# Mutating a nanobody against a Selenomonas EIIA protein

The target was the phosphoenolpyruvate-dependent sugar phosphotransferase system protein EIIA 2, from Selenomonas.

Target sequence: MFHENQIVFLEDSFSSKNEVIHHLTHRENSAVRDADQYERDVLEREASFATYTIDGVAMPHAKSEGVSTPFVAFARLKTPVRWGTEEGEDARMVFLIGVPKVGSTADNNLHLKILAALSKKLIHDEFRAQLSTANSTKDIYALLQEIEGAF

Starting nanobody, numbered sequentially rather than by an antibody scheme: DVQLVESGGGLVHPGGSLRLSCAASGRTSDILTMGWFRQAPGKDREFVAAILLIDGKTYYADSVQGRFTISRDNDKNSVYLQMNSLKPEDTAVYYCAALERLLGPLDEDEVNYWGRGTQVTVSS

The two are predicted to dock like this:
Amino acid sequence: MFHENQIVFLEDSFSSKNEVIHHLTHRENSAVRDADQYERDVLEREASFATYTIDGVAMPHAKSEGVSTPFVAFARLKTPVRWGTEEGEDARMVFLIGVPKVGSTADNNLHLKILAALSKKLIHDEFRAQLSTANSTKDIYALLQEIEGAF
Amino acid sequence: DVQLVESGGGLVHPGGSLRLSCAASGRTSDILTMGWFRQAPGKDREFVAAILLIDGKTYYADSVQGRFTISRDNDKNSVYLQMNSLKPEDTAVYYCAALERLLGPLDEDEVNYWGRGTQVTVSS
């Protein structure tokens, strides 16, 4: 679910959250078979209600036919990007989440389990501080593996 | 598991007010966000308001911003929706929602637990 090649430190200045989502959905990712479809689904979900949560964290996500296997990507932005609707709701850390669209059953709630597992870690100031101050993608990957072990 | 019980619905004239309550019971330790959705006859269920239980940050649909206020009881797993300046278009069944995540409610597919709903009717 987590892979080190899906962790990135982005130095670019993005003008909007849609530009960040476009960038992240189109990075090389073996879990994504149709990046355009996945991007459309993420943007549609984001437009219904912004995924800014707490302390500079955003969690754009979708169930999509463009996703072949579940994944979580992480980006840390050098320049924060407005993600919420209120002043000060700028994202510095972005979790991009994708799961396959495997039918309309309640049993396929993997995206809810991923969001819940991330949330249980992200409520802790110490965990967010570790993510924001880590110096390498390897260190971020090690932190994210703590979440996967909870599945 | 988690049970959500709504109360406070009823009939009110346009411009009136109602206060909805939702109490969560059962395994509530994993609930991080609570909120309200509504469904008018023949329409999809839509987001109304939500509150993060950890810090009280609130979220509102554009259609209710400035008229509705969501709040929480610090000592209970309860949330309230104060609905002011009610309009006929607010007529719906209002559902309490609980989420195991740090996000404002997004769409109904992302809600972990639903209440049974309470009817709100705004009519002259």

Every structure and binding outcome here was computed, and none was measured.

## 1. Design with p.Ile54Val

The binder's Ile54, in CDR2, rested against target Ile123 and was shortened to valine. The modeled complex suggested that p.Ile54Val left binding about unchanged, so the starting design remained the parent. Valine only grazed the target's own Ile54, which suggested that the original contact contributed little.

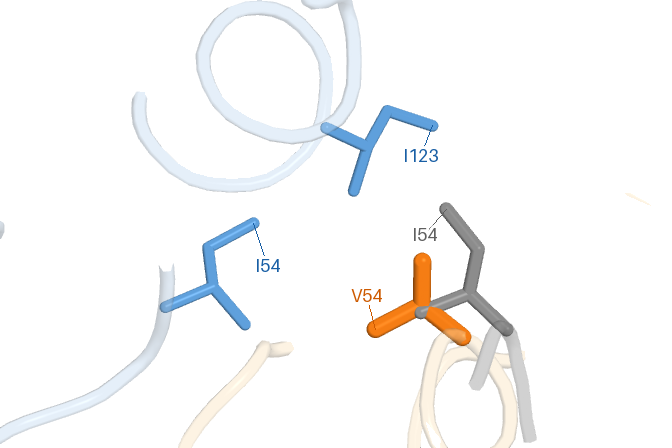
The p.Ile54Val mutation near target Ile54 and Ile123, with the old side chain gray, the new one orange and target residues blue. Here and below, any dashes link polar atoms that lie close in one sampled model; the text follows the consensus of the predictions, so the two can differ.

## 2. Design with p.Asp107Glu

The binder's Asp107, in CDR3, had no steady contact with the target. Adding p.Asp107Glu was expected to make binding no different, and the parent stayed. The longer acid also found no lasting partner. Binder Asp109 gained a salt bridge to target Lys63, without evident benefit.

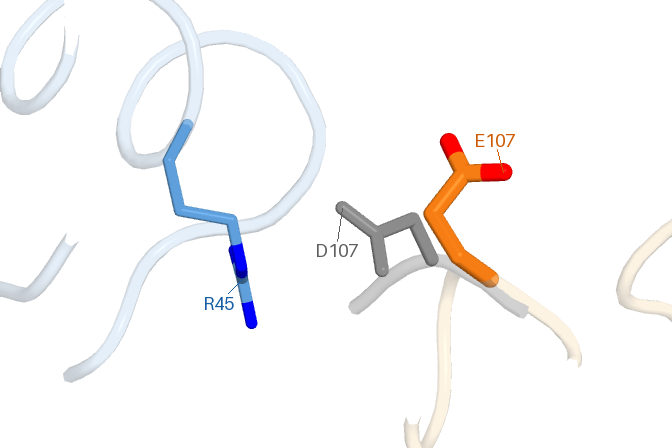
The p.Asp107Glu mutation, shown with target Arg45.

## 3. Design with p.Asp107Phe

The same unengaged binder aspartate next became an aromatic residue. The predicted call for p.Asp107Phe was no real change in binding, and it was not kept. The ring made no steady contact, and binder Asp109 again paired with target Lys63. Position 107 probably tolerated such different chemistries because it lay outside the working interface.

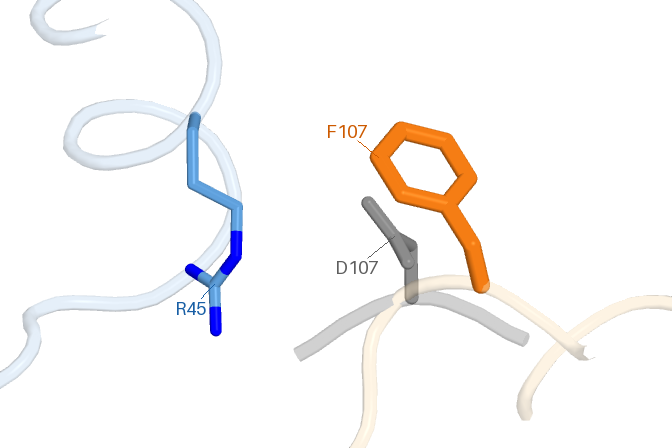
The p.Asp107Phe mutation, shown with target Arg45.

## 4. Design with p.Leu103Arg and p.Asn112Asp

In the binder's CDR3, Leu103 nestled against target Thr51, Thr53 and Met59, while Asn112 had no stable partner. With p.Leu103Arg and p.Asn112Asp swapped in, the nanobody ended up a weaker predicted binder, and both were dropped.

Arginine hydrogen-bonded to the backbone of target Phe49 and Ala50, but brought its positive charge close to target Arg45. Binder Asp112 remained unengaged. Repulsion and lost packing plausibly explained the result, although neither mutation was tried alone.

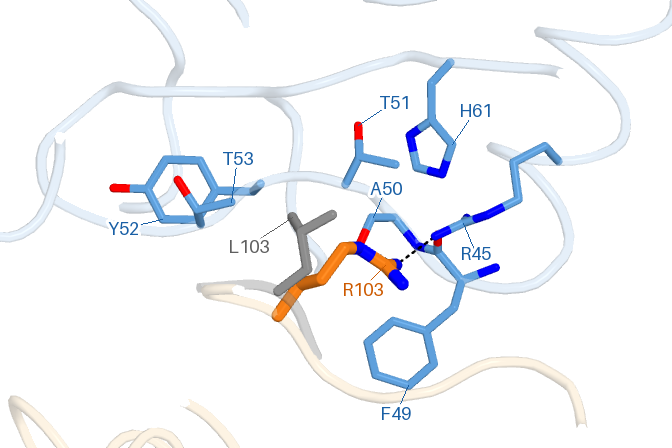
The p.Leu103Arg mutation among target Arg45, Phe49, Ala50, Thr51 and Thr53.

## 5. Design with p.Leu52Lys

The binder's Leu52, in CDR2, only brushed target Thr53. Put simply, p.Leu52Lys was predicted to make the binder stick more tightly, and this design became the parent.

Lysine hydrogen-bonded to the backbone of target Thr53, and binder Leu102 now packed against that threonine. A long, flexible side chain tipped with an amine can donate a hydrogen bond to a backbone carbonyl, which leucine's side chain cannot. That was the likely advantage.

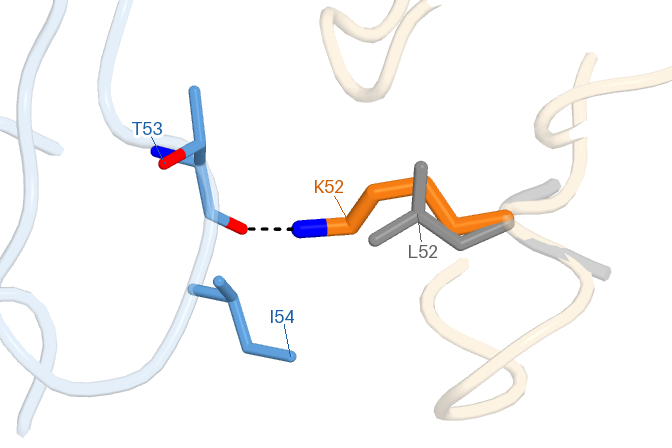
The p.Leu52Lys mutation beside target Thr53 and Ile54.

## 6. Design with p.Leu32His and p.Leu102Gln

Binder Leu32 in CDR1 and Leu102 in CDR3 both lay against target Ser119 and Ile123. Leu102 also touched target Thr53 and made a backbone hydrogen bond to Ser119. Given p.Leu32His and p.Leu102Gln, the binder was predicted to bind far worse, and the parent was retained.

The complex could not be modeled with confidence, so no new contacts could be read. Making both leucines polar may have undermined a shared hydrophobic patch, but this design could not apportion the loss.

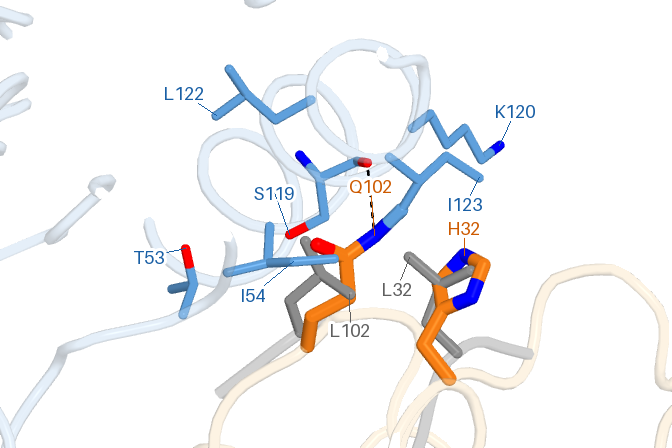
The p.Leu32His and p.Leu102Gln mutations with target Thr53, Ser119, Leu122 and Ile123.

## 7. Design with p.Leu106Asp

In the parent, the binder's CDR3 residue Leu106 made only glancing contact with target Phe49. The modeled complex suggested that p.Leu106Asp tightened binding, and it was carried forward alongside Lys52.

Aspartate formed a salt bridge with target Arg45 and a hydrogen bond with Ser48, packing against both and Phe49. Binder Gly104 gained a backbone hydrogen bond to Arg45, and binder Lys57 engaged target Thr85 and Glu86. A short acid apparently complemented this charged, polar spot better than leucine had.

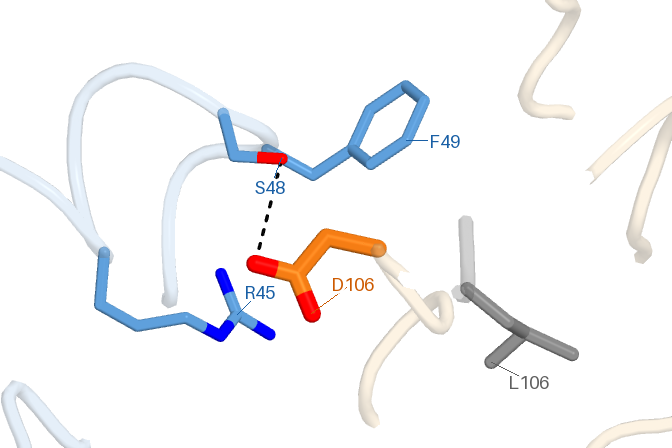
The p.Leu106Asp mutation with target Arg45, Ser48 and Phe49.

## 8. Design with p.Tyr59Gln

The binder's Tyr59, in CDR2, leaned on target Phe49. Adding p.Tyr59Gln was expected to leave binding much the same, so the parent stood. Glutamine still packed against Phe49, suggesting that a ring was unnecessary here. Binder Leu102 gained contact with target Leu122, while binder Lys57 let go of target Thr85 and Glu86, and binder Leu103 of target Met59.

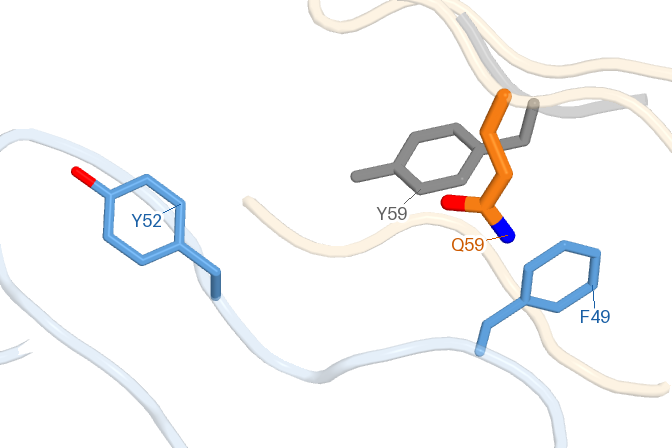
The p.Tyr59Gln mutation near target Phe49 and Tyr52.

## 9. Design with p.Asp106Trp

Binder Asp106, which engaged target Arg45, Ser48 and Phe49, was replaced by tryptophan. The predicted call for p.Asp106Trp was reduced binding, and aspartate stayed.

Like the earlier leucine, tryptophan merely skimmed Phe49. The salt bridge and the hydrogen bond to Ser48 vanished, as did the neighboring Gly104 bond to Arg45 and binder Lys57's contacts with target Thr85 and Glu86. Binder Leu103 did reach target Leu115. Together, the variants at 106 implied that charge and polar contacts mattered more than bulk.

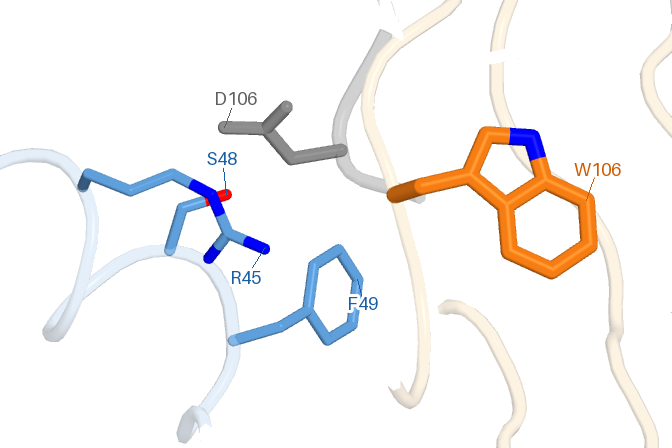
The p.Asp106Trp mutation with target Arg45, Ser48 and Phe49.

## 10. Design with p.Tyr59Lys and p.Gly104Phe

Binder Tyr59 rested on target Phe49, and binder Gly104, in CDR3, bonded to target Arg45 through its backbone. With p.Tyr59Lys and p.Gly104Phe swapped in, the nanobody ended up a far stronger predicted binder and became the new parent.

Both new side chains packed against Phe49. Binder Lys52 added a hydrogen bond to the backbone of target Tyr52, and binder Arg101 settled onto target Leu112 and Ala116. Binder Lys57 lost its bond to target Thr85 and its packing on Glu86, though it held a salt bridge to that glutamate. Fuller burial of Phe49 was a plausible cause of the gain, but neither mutation was isolated.

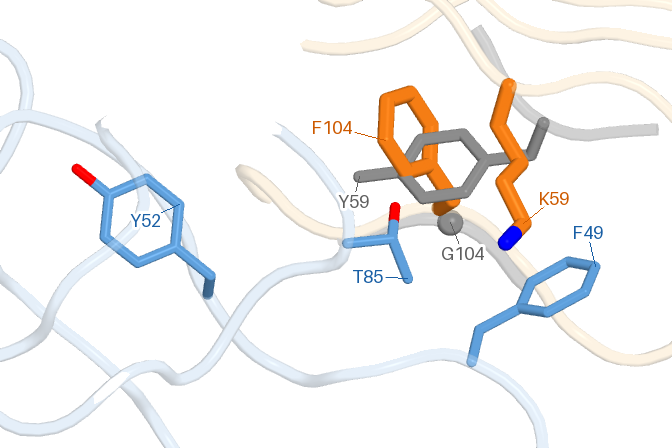
The p.Tyr59Lys and p.Gly104Phe mutations with target Phe49, Tyr52 and Thr85.

## 11. Design with p.Leu32Tyr and p.Thr58Phe

Binder Leu32 sat against target Ser119 and Ile123, while binder Thr58, in CDR2, lightly touched target Glu86. Put simply, p.Leu32Tyr with p.Thr58Phe was predicted to make the binder stick less tightly, and neither was kept.

Tyrosine preserved the leucine's contacts and added target Lys120, whereas Phe58 had no steady partner. Binder Lys59 gained a hydrogen bond to target Thr85, but binder Lys57 lost its salt bridge with Glu86. These contacts did not clearly explain the decline or identify the mutation responsible.

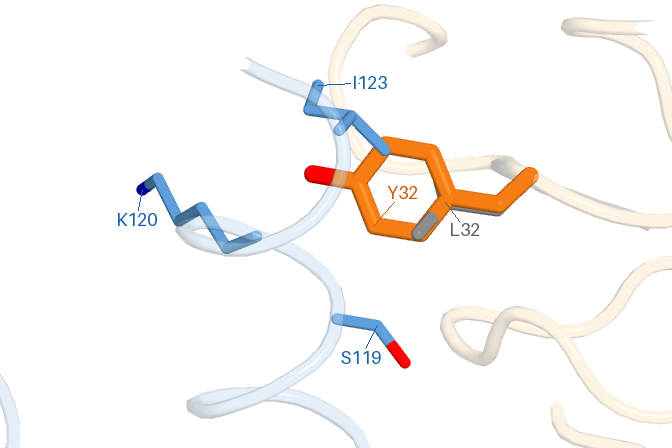
The p.Leu32Tyr mutation with target Ser119, Lys120 and Ile123.

## 12. Design with p.Leu102Gln

Binder Leu102 lay among target Thr53, Ser119, Leu122 and Ile123, with a backbone hydrogen bond to Ser119. Given p.Leu102Gln alone, the binder was expected to bind far worse, and leucine was retained.

Of those partners, glutamine kept only Thr53. The disturbance spread, with binder Leu32 leaving target Ser119, Lys52 losing its bond to Thr53, and Arg101 leaving target Leu112. New polar contacts from binder Phe104's backbone and Asp109 did not compensate. Leucine was probably a hydrophobic anchor that positioned its neighbors. Its loss could also have been enough to explain design 6.

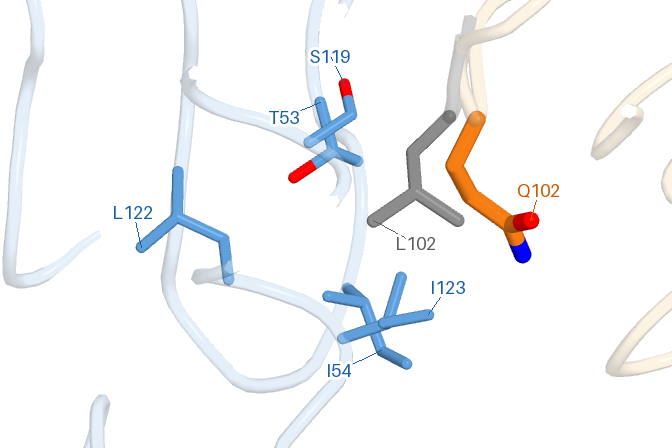
The p.Leu102Gln mutation among target Thr53, Ser119, Leu122 and Ile123.

## 13. Design with p.Lys52Ile

Binder Lys52 hydrogen-bonded to the backbone of target Tyr52 and Thr53. The modeled complex suggested that p.Lys52Ile loosened binding greatly, so the parent stayed. Isoleucine made no stable contact, and binder Lys57 lost its salt bridge to target Glu86. With both leucine and isoleucine faring worse than lysine, the position appeared to need reach and a hydrogen-bond donor.

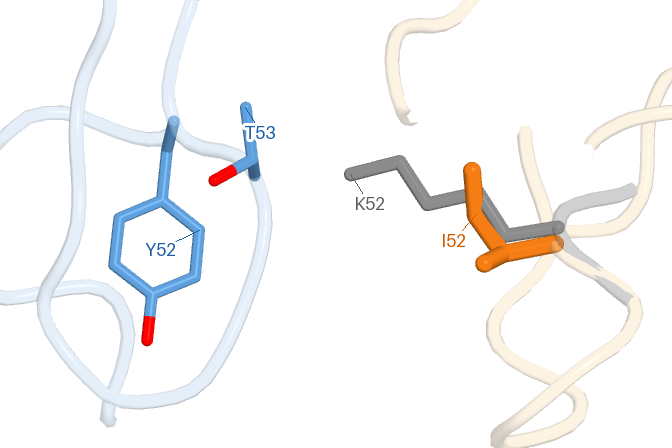
The p.Lys52Ile mutation beside target Tyr52 and Thr53.

## 14. Design with p.Asp30Asn

The binder's Asp30, in CDR1, packed against target Lys120 and formed a salt bridge with it. Adding p.Asp30Asn was predicted to make little difference to binding, and it was not adopted. Neutral asparagine only brushed Lys120, and the bridge from binder Lys57 to target Glu86 also disappeared. Both ion pairs seemed dispensable, perhaps because water competes well for surface charges.

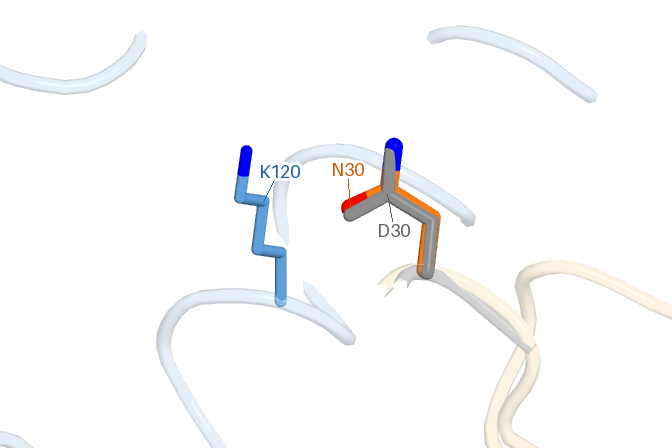
The p.Asp30Asn mutation beside target Lys120.

## 15. Design with p.Glu110Leu

Binder Glu110, in CDR3, formed a salt bridge with target Arg45. The predicted call for p.Glu110Leu was reduced binding, and glutamate stayed. Leucine packed against target Leu112, while binder Arg101 lost its contact with that residue. The mutation thus seemed to surrender a useful charge pair for little net gain in packing.

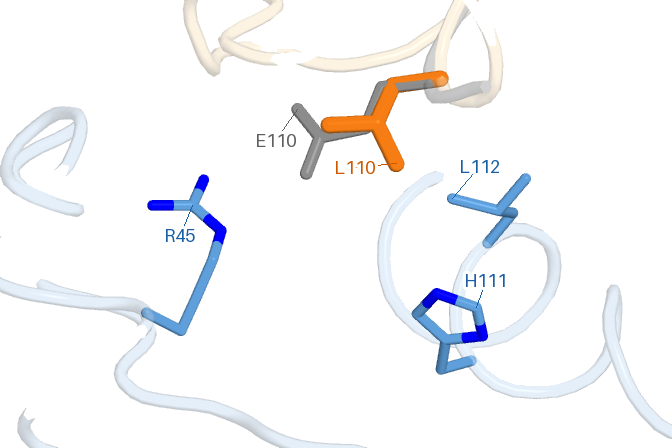
The p.Glu110Leu mutation with target Arg45, His111 and Leu112.

## 16. Design with p.Glu100Gln

The binder's Glu100, in CDR3, made only faint contact with target Ala116, Ser119 and Lys120. With p.Glu100Gln swapped in, predicted binding ended up about like the parent's, and the mutation was not kept. Glutamine still grazed Ala116 and Ser119, suggesting that the charge had contributed little.

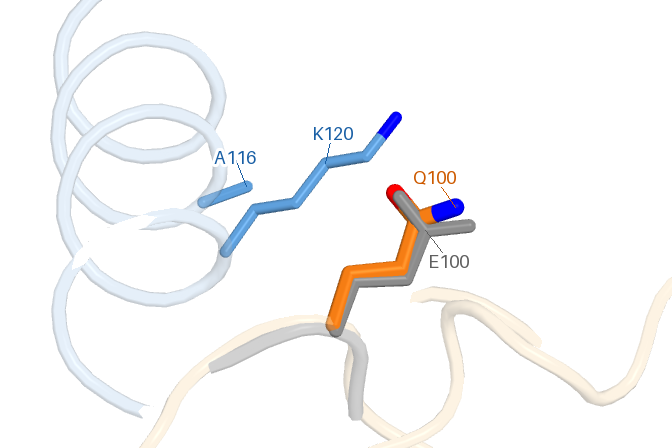
The p.Glu100Gln mutation near target Ala116 and Lys120.

## What the target favored

The best overall was design 10, carrying p.Leu52Lys, p.Tyr59Lys, p.Gly104Phe and p.Leu106Asp. Its interface was modeled confidently, and it was predicted to bind far better than the starting nanobody.

Final sequence: DVQLVESGGGLVHPGGSLRLSCAASGRTSDILTMGWFRQAPGKDREFVAAIKLIDGKTKYADSVQGRFTISRDNDKNSVYLQMNSLKPEDTAVYYCAALERLLFPDDEDEVNYWGRGTQVTVSS

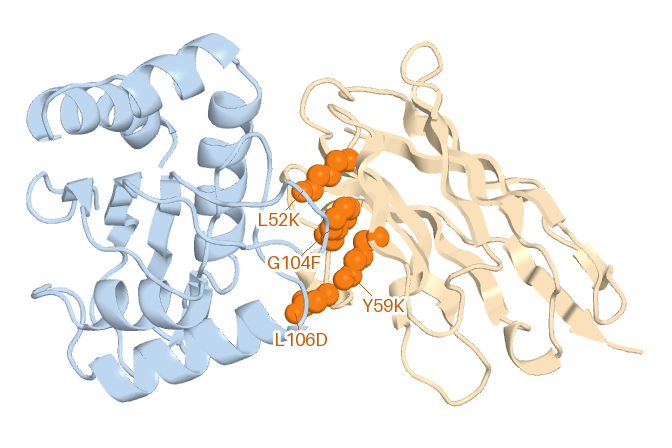
The whole final complex, with the target pale blue, the binder pale orange and the side chains that differ from the start as orange spheres.

The predictions favored leucine at binder position 102, set against target Thr53, Ser119, Leu122 and Ile123, and lysine at 52, reaching the backbone of target Tyr52 and Thr53. They also favored acids at binder 106 and 110, both paired with target Arg45. Binder Lys59 and Phe104 were favored together, covering target Phe49. Leucines at binder 32 and 103 looked worth keeping, though they were changed only in paired mutations.

The changes to avoid, by these predictions, were polar glutamine at binder 102, hydrophobic side chains at 52, 106 or 110, and probably a positive charge at 103, near target Arg45. The modest substitutions at binder 30, 54 and 100, and both at 107, made little predicted difference.